# Mutating a minibinder against Immunity protein 8

The target is Immunity protein 8 from Aggregatibacter.

Target sequence: MKGKLKLIMDSNGEIDLENYSPKSDFFCMNILLGIGLNDDNKIDYFELRICSIKWIELNEEYPIILRNTLIVKKYNYKELLKTLENYICKCEGSSWEDISLKLSRYFSWEFENYLEI

Starting binder sequence: GKEEEKEKKKKKNIATIKLLQEFIKQHSELVDELLEELSKVDDKESKKWKVLVSSIQLSLRIINTLTKGIERRIKAILQ

Computed backbone of the complex, before any changes:
């Protein structure tokens, strides 16, 4: 079984990602990913921060271990979508739990803390 | 033509709204389940209580984001 990206949105619901045109190479934003299986309507939600190199250089304190962050040079929706779809479809497993744990290596999973209780 | 493209975009927006409504229903049902679990937890200082509360809060934030997605598409249809 493989992961499938079914939904991608700005996490605040404010920005239309496909038509977004930032004025500079200085941006950082959270996106919501709806991910599930090819032949299933159910999705789980994951979050990912997308940051430009310039934003990271000026706003983070070093040294840093980055989590749940995709670093880009410039905002490009088609490249973003392709990069995420390519990674998500390579997350394979015998169950959704296996796949979601692999996705959680790079994305913040909505049930991440629920598994600990 | 141009009229055909507008009608195609409208149909795509309506299909997306219906999909987002289904996703909202899924997480509304999850919130109901989490609220029922929360009602069974006596210790408000426990890890279980804190995780359930934050899971409910996260699910409500996701529902709000999906609702905003519907609103944007309704506005696009009305134009």
């Amino acid at each position: 079984m493989k992961g499938k990206l079914k939904l991608i949105m700005d996490s605040n619901g404010e920005i239309d990602l496909e038509n977004y045109s930032p004025k500079s190479d200085f941006f950082c934003m959270n996106i919501l990913l709806g991910i599930g299986l090819n032949d299933d309507n159910k999705i789980d939600y994951f979050e990912l921060r997308i940051c430009s190199i310039k934003w990271i250089e000026l706003n983070e304190e070093y040294p840093i271990i980055l989590r749940n962050t995709l670093i880009v040079k410039k905002y490009n929706y088609k490249e973003l979508l392709k990069t995420l779809e390519n990674y998500i479809c390579k997350c394979e497993g015998s169950s959704w739990e296996d796949i979601s744990l692999k996705l959680s290596r790079y994305f913040s999973w909505e049930f991440e803390n629920y598994l600990e209780i | 033509g141009k009229e055909e493209e507008k009608e195609k975009k409208k149909k795509k927006n309506i299909a997306t709204i219906k999909l987002l409504q289904e996703f909202i229903k899924q997480h509304s049902e999850l919130v109901d389940e989490l609220l029922e679990e929360l009602s069974k937890v006596d210790d408000k200082e426990s890890k279980k209580w804190k995780v359930l509360v934050s899971s409910i809060q996260l699910s409500l934030r996701i529902i709000n984001t999906l609702t905003k997605g519907i609103e944007r598409r309704i506005k696009a249809i009305l134009q």

Every structure and every effect on binding described here is a computed prediction, not a measurement.

1. We begin with I62Y, in the binder's second helix, where the isoleucine rests against L32 and Y45 of the target. Predicted affinity is about the same as for the parent, meaning the best design so far, and I62 stays. The tyrosine keeps both contacts, reaches target E110 and hydrogen-bonds to target E47, while binder V51 loses touch with target N113. The gains may simply be offset by the cost of fitting a larger, more polar side chain.

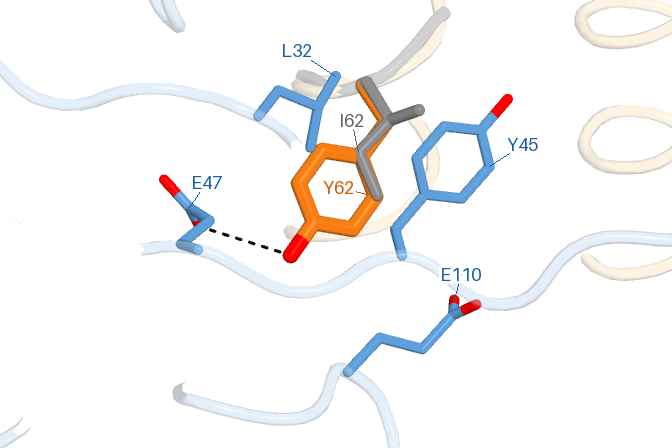
I62Y, with the old side chain in gray, the new one in orange, and target residues L32, Y45, E47 and E110 in blue. These views use one predicted model apiece and draw its polar contacts as dashes; the text counts only contacts that most of the models share.

2. Next door is R61K, which replaces an arginine that only grazes target E47. The modelled interface is essentially as good as before, and we keep the parent. Lysine brushes target S11 and E47, and binder L52 picks up a contact with target I117. Exchanging positive side chains at such a loosely engaged position probably matters little.

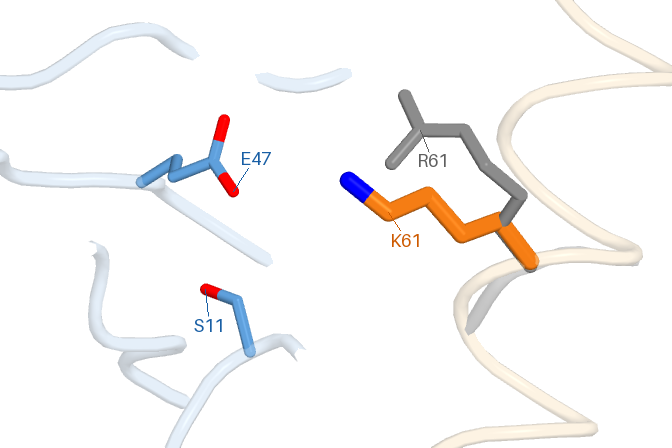
R61K beside target residues S11 and E47.

3. K48Y takes us to the early part of the second helix, where the lysine lies against target I117. Predicted affinity decreases, so the mutation is dropped. Tyrosine still meets I117, but binder E37 loses its hydrogen bond to target Y114, and binder K47 loses its salt bridge to target E116. The ring may unsettle this end of the helix and the polar contacts around it.

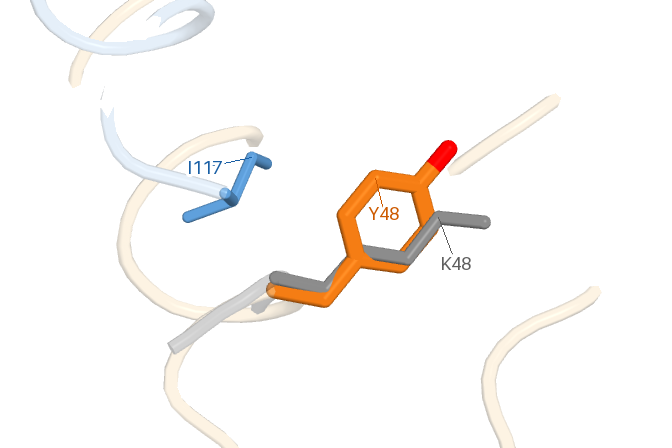
K48Y with target residue I117.

4. In the middle of the same helix, S55Q replaces a serine that has no consistent contact with the target. This mutation is predicted to improve binding, and the design becomes our parent. Glutamine hydrogen-bonds to the backbone of target E110 and leans on target F111, while binder L52 gains contact with target I117. The likely explanation is reach: a longer side chain carries a polar group across a gap that serine cannot span.

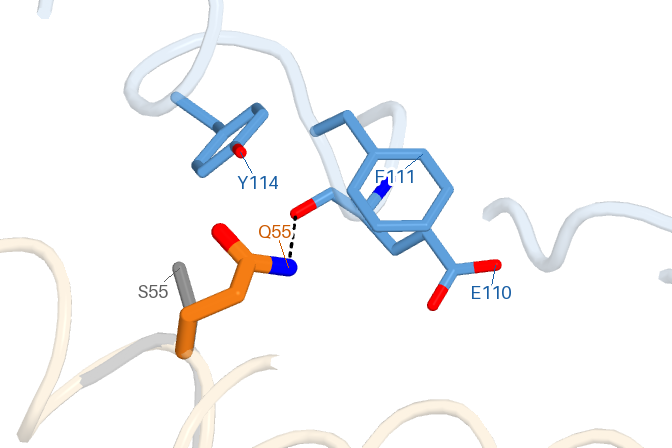
S55Q with target residues E110, F111 and Y114.

5. This round tries I62R, at the isoleucine that sits against target L32 and Y45. Predicted affinity is far lower, and we retain I62. The binder cannot be placed reliably on the target, so there are no new contacts to interpret. Plausibly, pressing a charged group into this largely hydrophobic patch costs too much, since arginine must give up its surrounding water. The uncharged tyrosine of round 1 would pay much less.

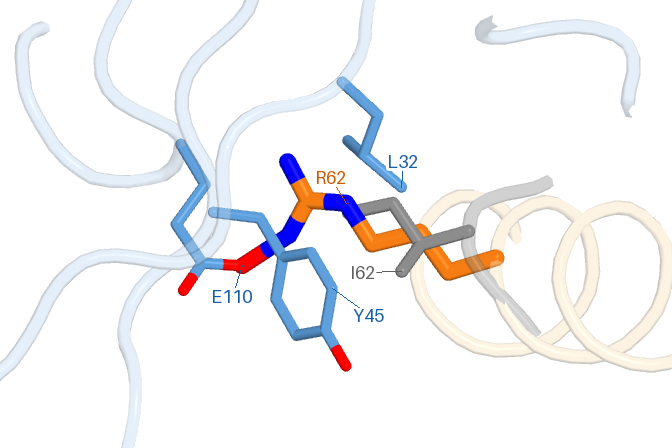
I62R and target residues L32, Y45 and E110.

6. Further along the second helix, K68L replaces a lysine that hydrogen-bonds to the backbone of target N12 and touches G13 in the same loop. The modelled interface deteriorates, so K68 stays. Leucine keeps the G13 contact but cannot make the hydrogen bond, and binder T65 loses contact with target M9. This suggests that the loop's exposed backbone is better served by a hydrogen-bond donor than by a hydrocarbon.

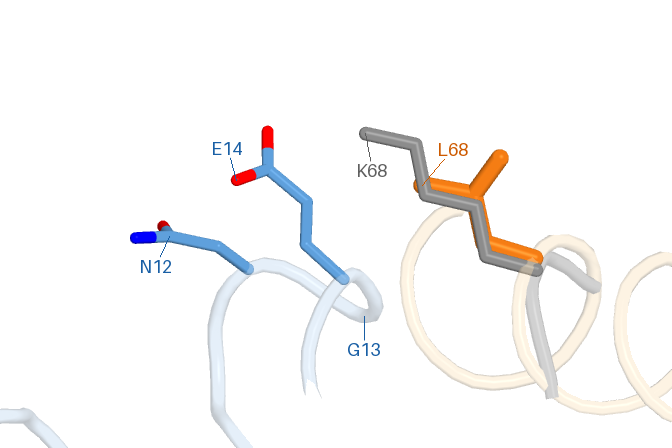
K68L next to target residues N12, G13 and E14.

7. With K47F, early in the second helix, we change the lysine that forms a salt bridge with target E116. Predicted affinity hardly moves, and the parent stands. The phenylalanine lies against target E116 and I117, so its added surface contact may roughly repay the lost charge pair.

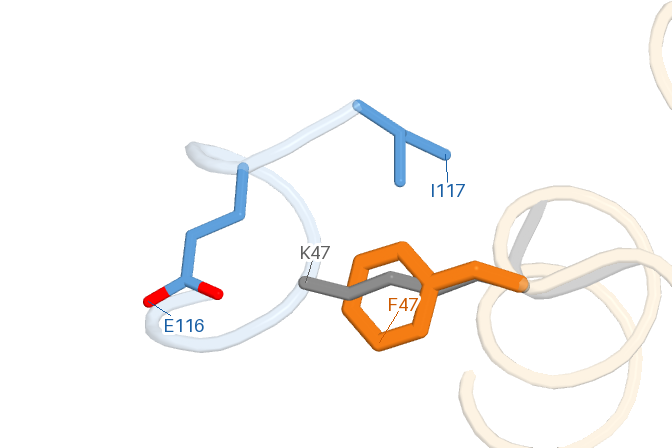
K47F with target residues E116 and I117.

8. One turn along, V51I enlarges a valine that contacts target N113 and I117. There is no appreciable change in predicted binding, and V51 is kept. Isoleucine holds on to I117 but not N113, while binder K47 settles against target E116. The extra carbon seems to redistribute contacts without improving the fit.

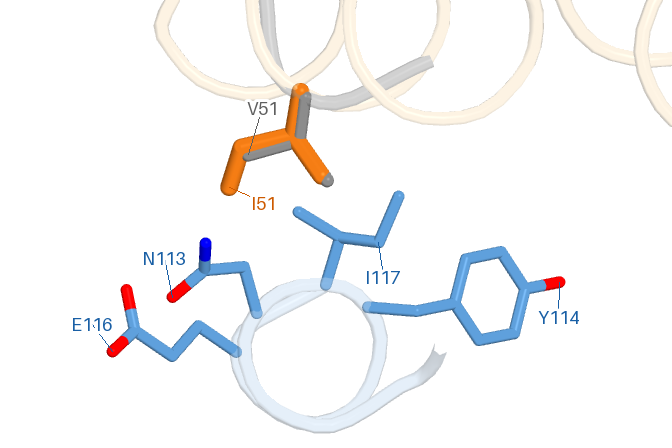
V51I among target residues N113, Y114, E116 and I117.

9. Q55A trims the glutamine that bonds to the backbone of target E110 and rests on target F111. Predicted affinity decreases sharply, and Q55 remains. Alanine makes no lasting contact with the target. Binder H27 also stops resting against E110, although binder V51 gains target Y114. Together with round 4, this supports the idea that position 55 needs reach, since neither serine nor alanine engages the target.

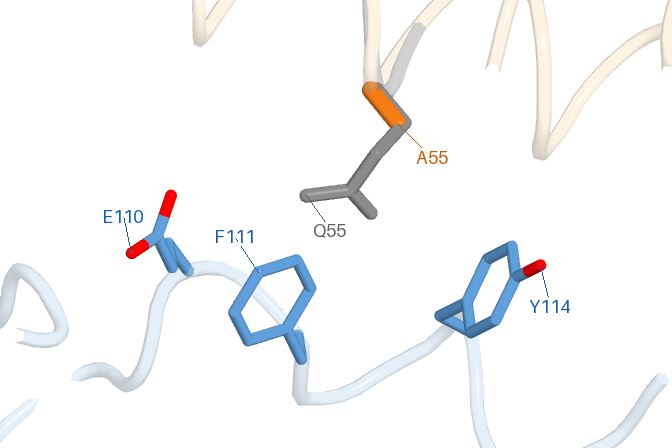
Q55A with target residues E110, F111 and Y114.

10. Now take L52P, at a second-helix leucine that nestles against target Y114 and I117. The mutation is predicted to impair binding severely and is discarded. Proline only skims Y114. Binder V51 and Q55 move into contact with that tyrosine, and Q55 adds a hydrogen bond to target E110. The first helix, however, loses its hydrogen bonds from Q26 to the target I43 backbone and from E37 to Y114, along with the close fit of H27 against E110. Proline lacks the backbone NH that a helix relies on, so a distortion probably spreads through the binder.

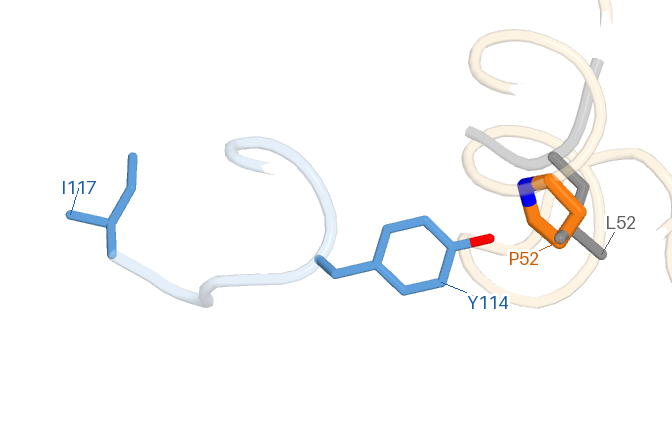
L52P beside target residues Y114 and I117.

11. K48D reverses the charge of a lysine that, in the current parent, makes only glancing contact with target I117. Predicted affinity is lower, and we keep the lysine. Aspartate is just as loosely engaged with I117, and the distant binder R72 loses its contact with target D16. The local contacts do not explain the result. Either the negative charge or aspartate's weak preference for helices could be responsible.

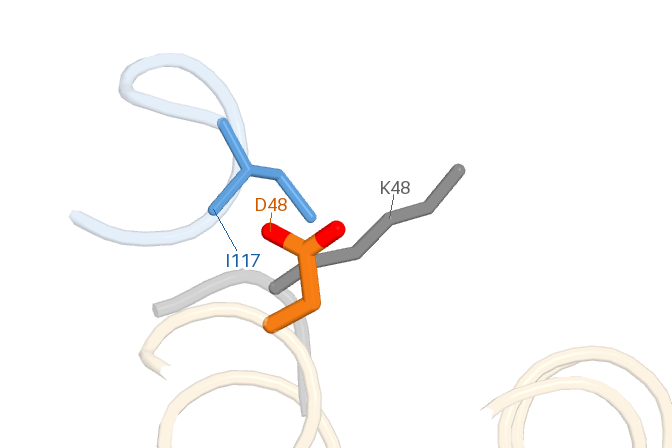
K48D near target residue I117.

12. K48G removes that same side chain, at the fringe of target I117, altogether. The modelled interface deteriorates, leaving the parent in place. Glycine has only marginal contact with I117, and target Y114 trades its contact with binder L52 for one with binder V51. Because glycine makes a backbone flexible, a less stable helix is a reasonable guess.

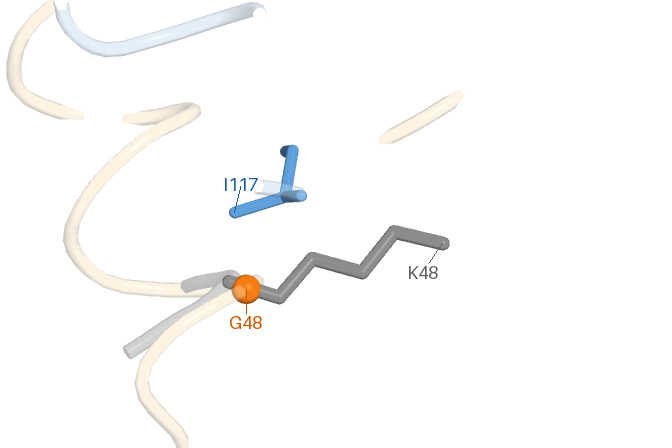
K48G near target residue I117.

13. We cross to the first helix for H27R. The histidine lies against target Y45 and E110 and hydrogen-bonds to the latter. Predicted affinity increases, and H27R joins S55Q in the parent. Arginine keeps the Y45 contact and forms a salt bridge with E110. Elsewhere, binder Q55 shifts from target F111 to Y114, binder L20 leaves target L7, and binder Q26 loses its bond to the target I43 backbone. Arginine is reliably charged whereas histidine is mostly neutral, so stronger pairing with the glutamate likely outweighs those losses.

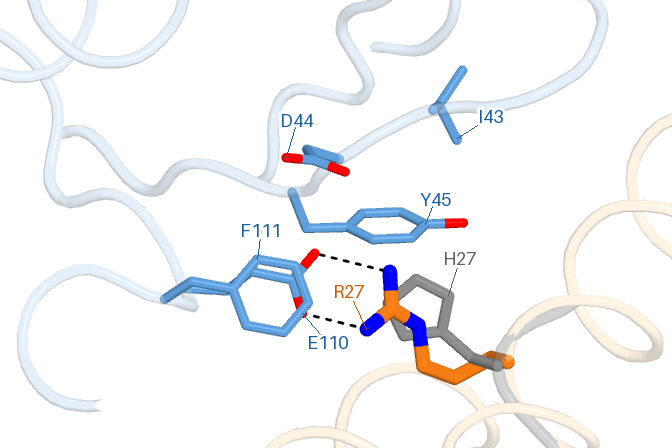
H27R with target residues I43, D44, Y45, E110 and F111.

14. On this parent we revisit I62Y, with the isoleucine still against target L32 and Y45. Predicted affinity stays about level, and the mutation is not adopted. Tyrosine retains both partners and adds target E110, this time without the hydrogen bond to target E47. The site appears to accommodate an aromatic ring without rewarding it.

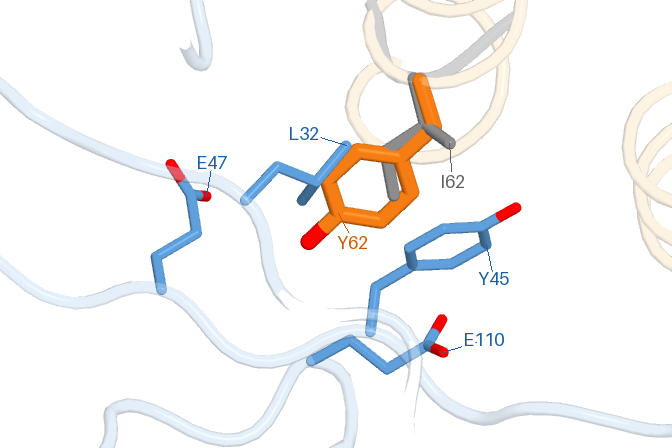
I62Y with target residues L32, Y45, E47 and E110.

15. Late in the second helix, R72M replaces an arginine that hydrogen-bonds to the backbone of target G13 and contacts target D16. The modelled interface neither improves nor deteriorates noticeably, so R72 stays. Methionine stretches along target E14, I15 and D16, and binder L20 regains target L7. Broader contact with the loop may make up for the missing hydrogen bond.

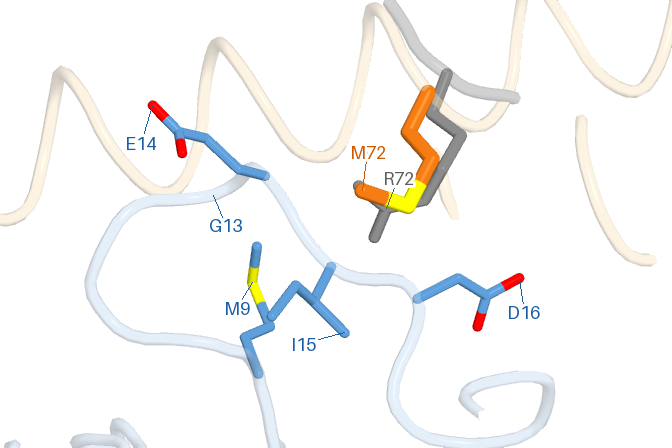
R72M alongside target residues M9, G13, E14, I15 and D16.

16. K48E returns us to the lysine near target I117, which it contacts in this parent. Predicted binding is essentially unchanged, and we keep K48. Glutamate only brushes I117. Its tolerance argues against negative charge alone as the trouble with aspartate. Lysine and glutamate both suit helices better than tyrosine, aspartate or glycine, so helix stability could account for the whole series, though the parents differ between these rounds.

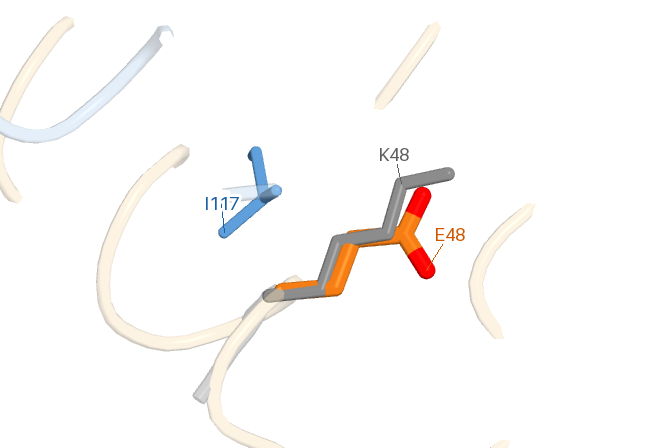
K48E near target residue I117.

The best design overall is S55Q/H27R. Its predicted affinity is far higher than that of the starting binder, and its interface is modelled with confidence.

Final binder sequence: GKEEEKEKKKKKNIATIKLLQEFIKQRSELVDELLEELSKVDDKESKKWKVLVSQIQLSLRIINTLTKGIERRIKAILQ

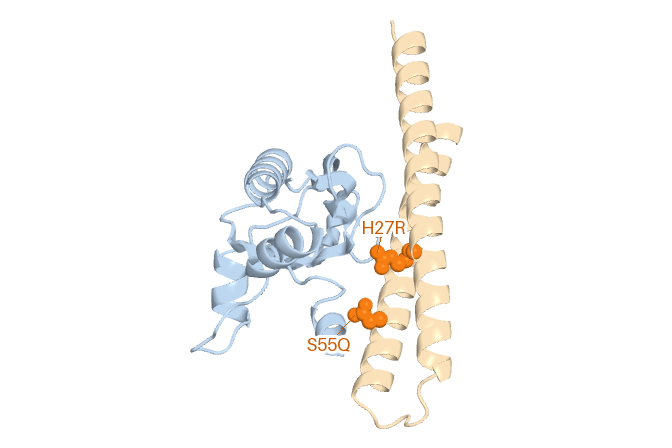
The final complex, with the target in pale blue, the binder in pale orange and the S55Q/H27R side chains as orange spheres.

So what does this target want from a binder? The predictions favor engaging target E110 from both helices: an arginine at binder position 27 to pair with its charge, and a long polar side chain, here glutamine, at 55 to reach its backbone. They also favor an uncharged, largely hydrophobic residue at 62 against target L32 and Y45, and a donor such as lysine at 68 for the backbone of target N12. Binder L52 covers target Y114 and I117, although only proline is compared with it. Binder F23, Q26, L30, E37, L58 and T65 also contribute to the modelled interface, but their preferences are untested.

There is more freedom at binder positions 47 and 72, where hydrophobic contact can stand in for a polar bond with little predicted change, and at 51 and 61, which accept conservative mutations. Position 48 appears to prefer a long, polar, helix-friendly residue of either charge. The predictions weigh against tyrosine, aspartate or glycine there and against leucine at 68, and most heavily against arginine at 62, alanine at 55 and proline at 52.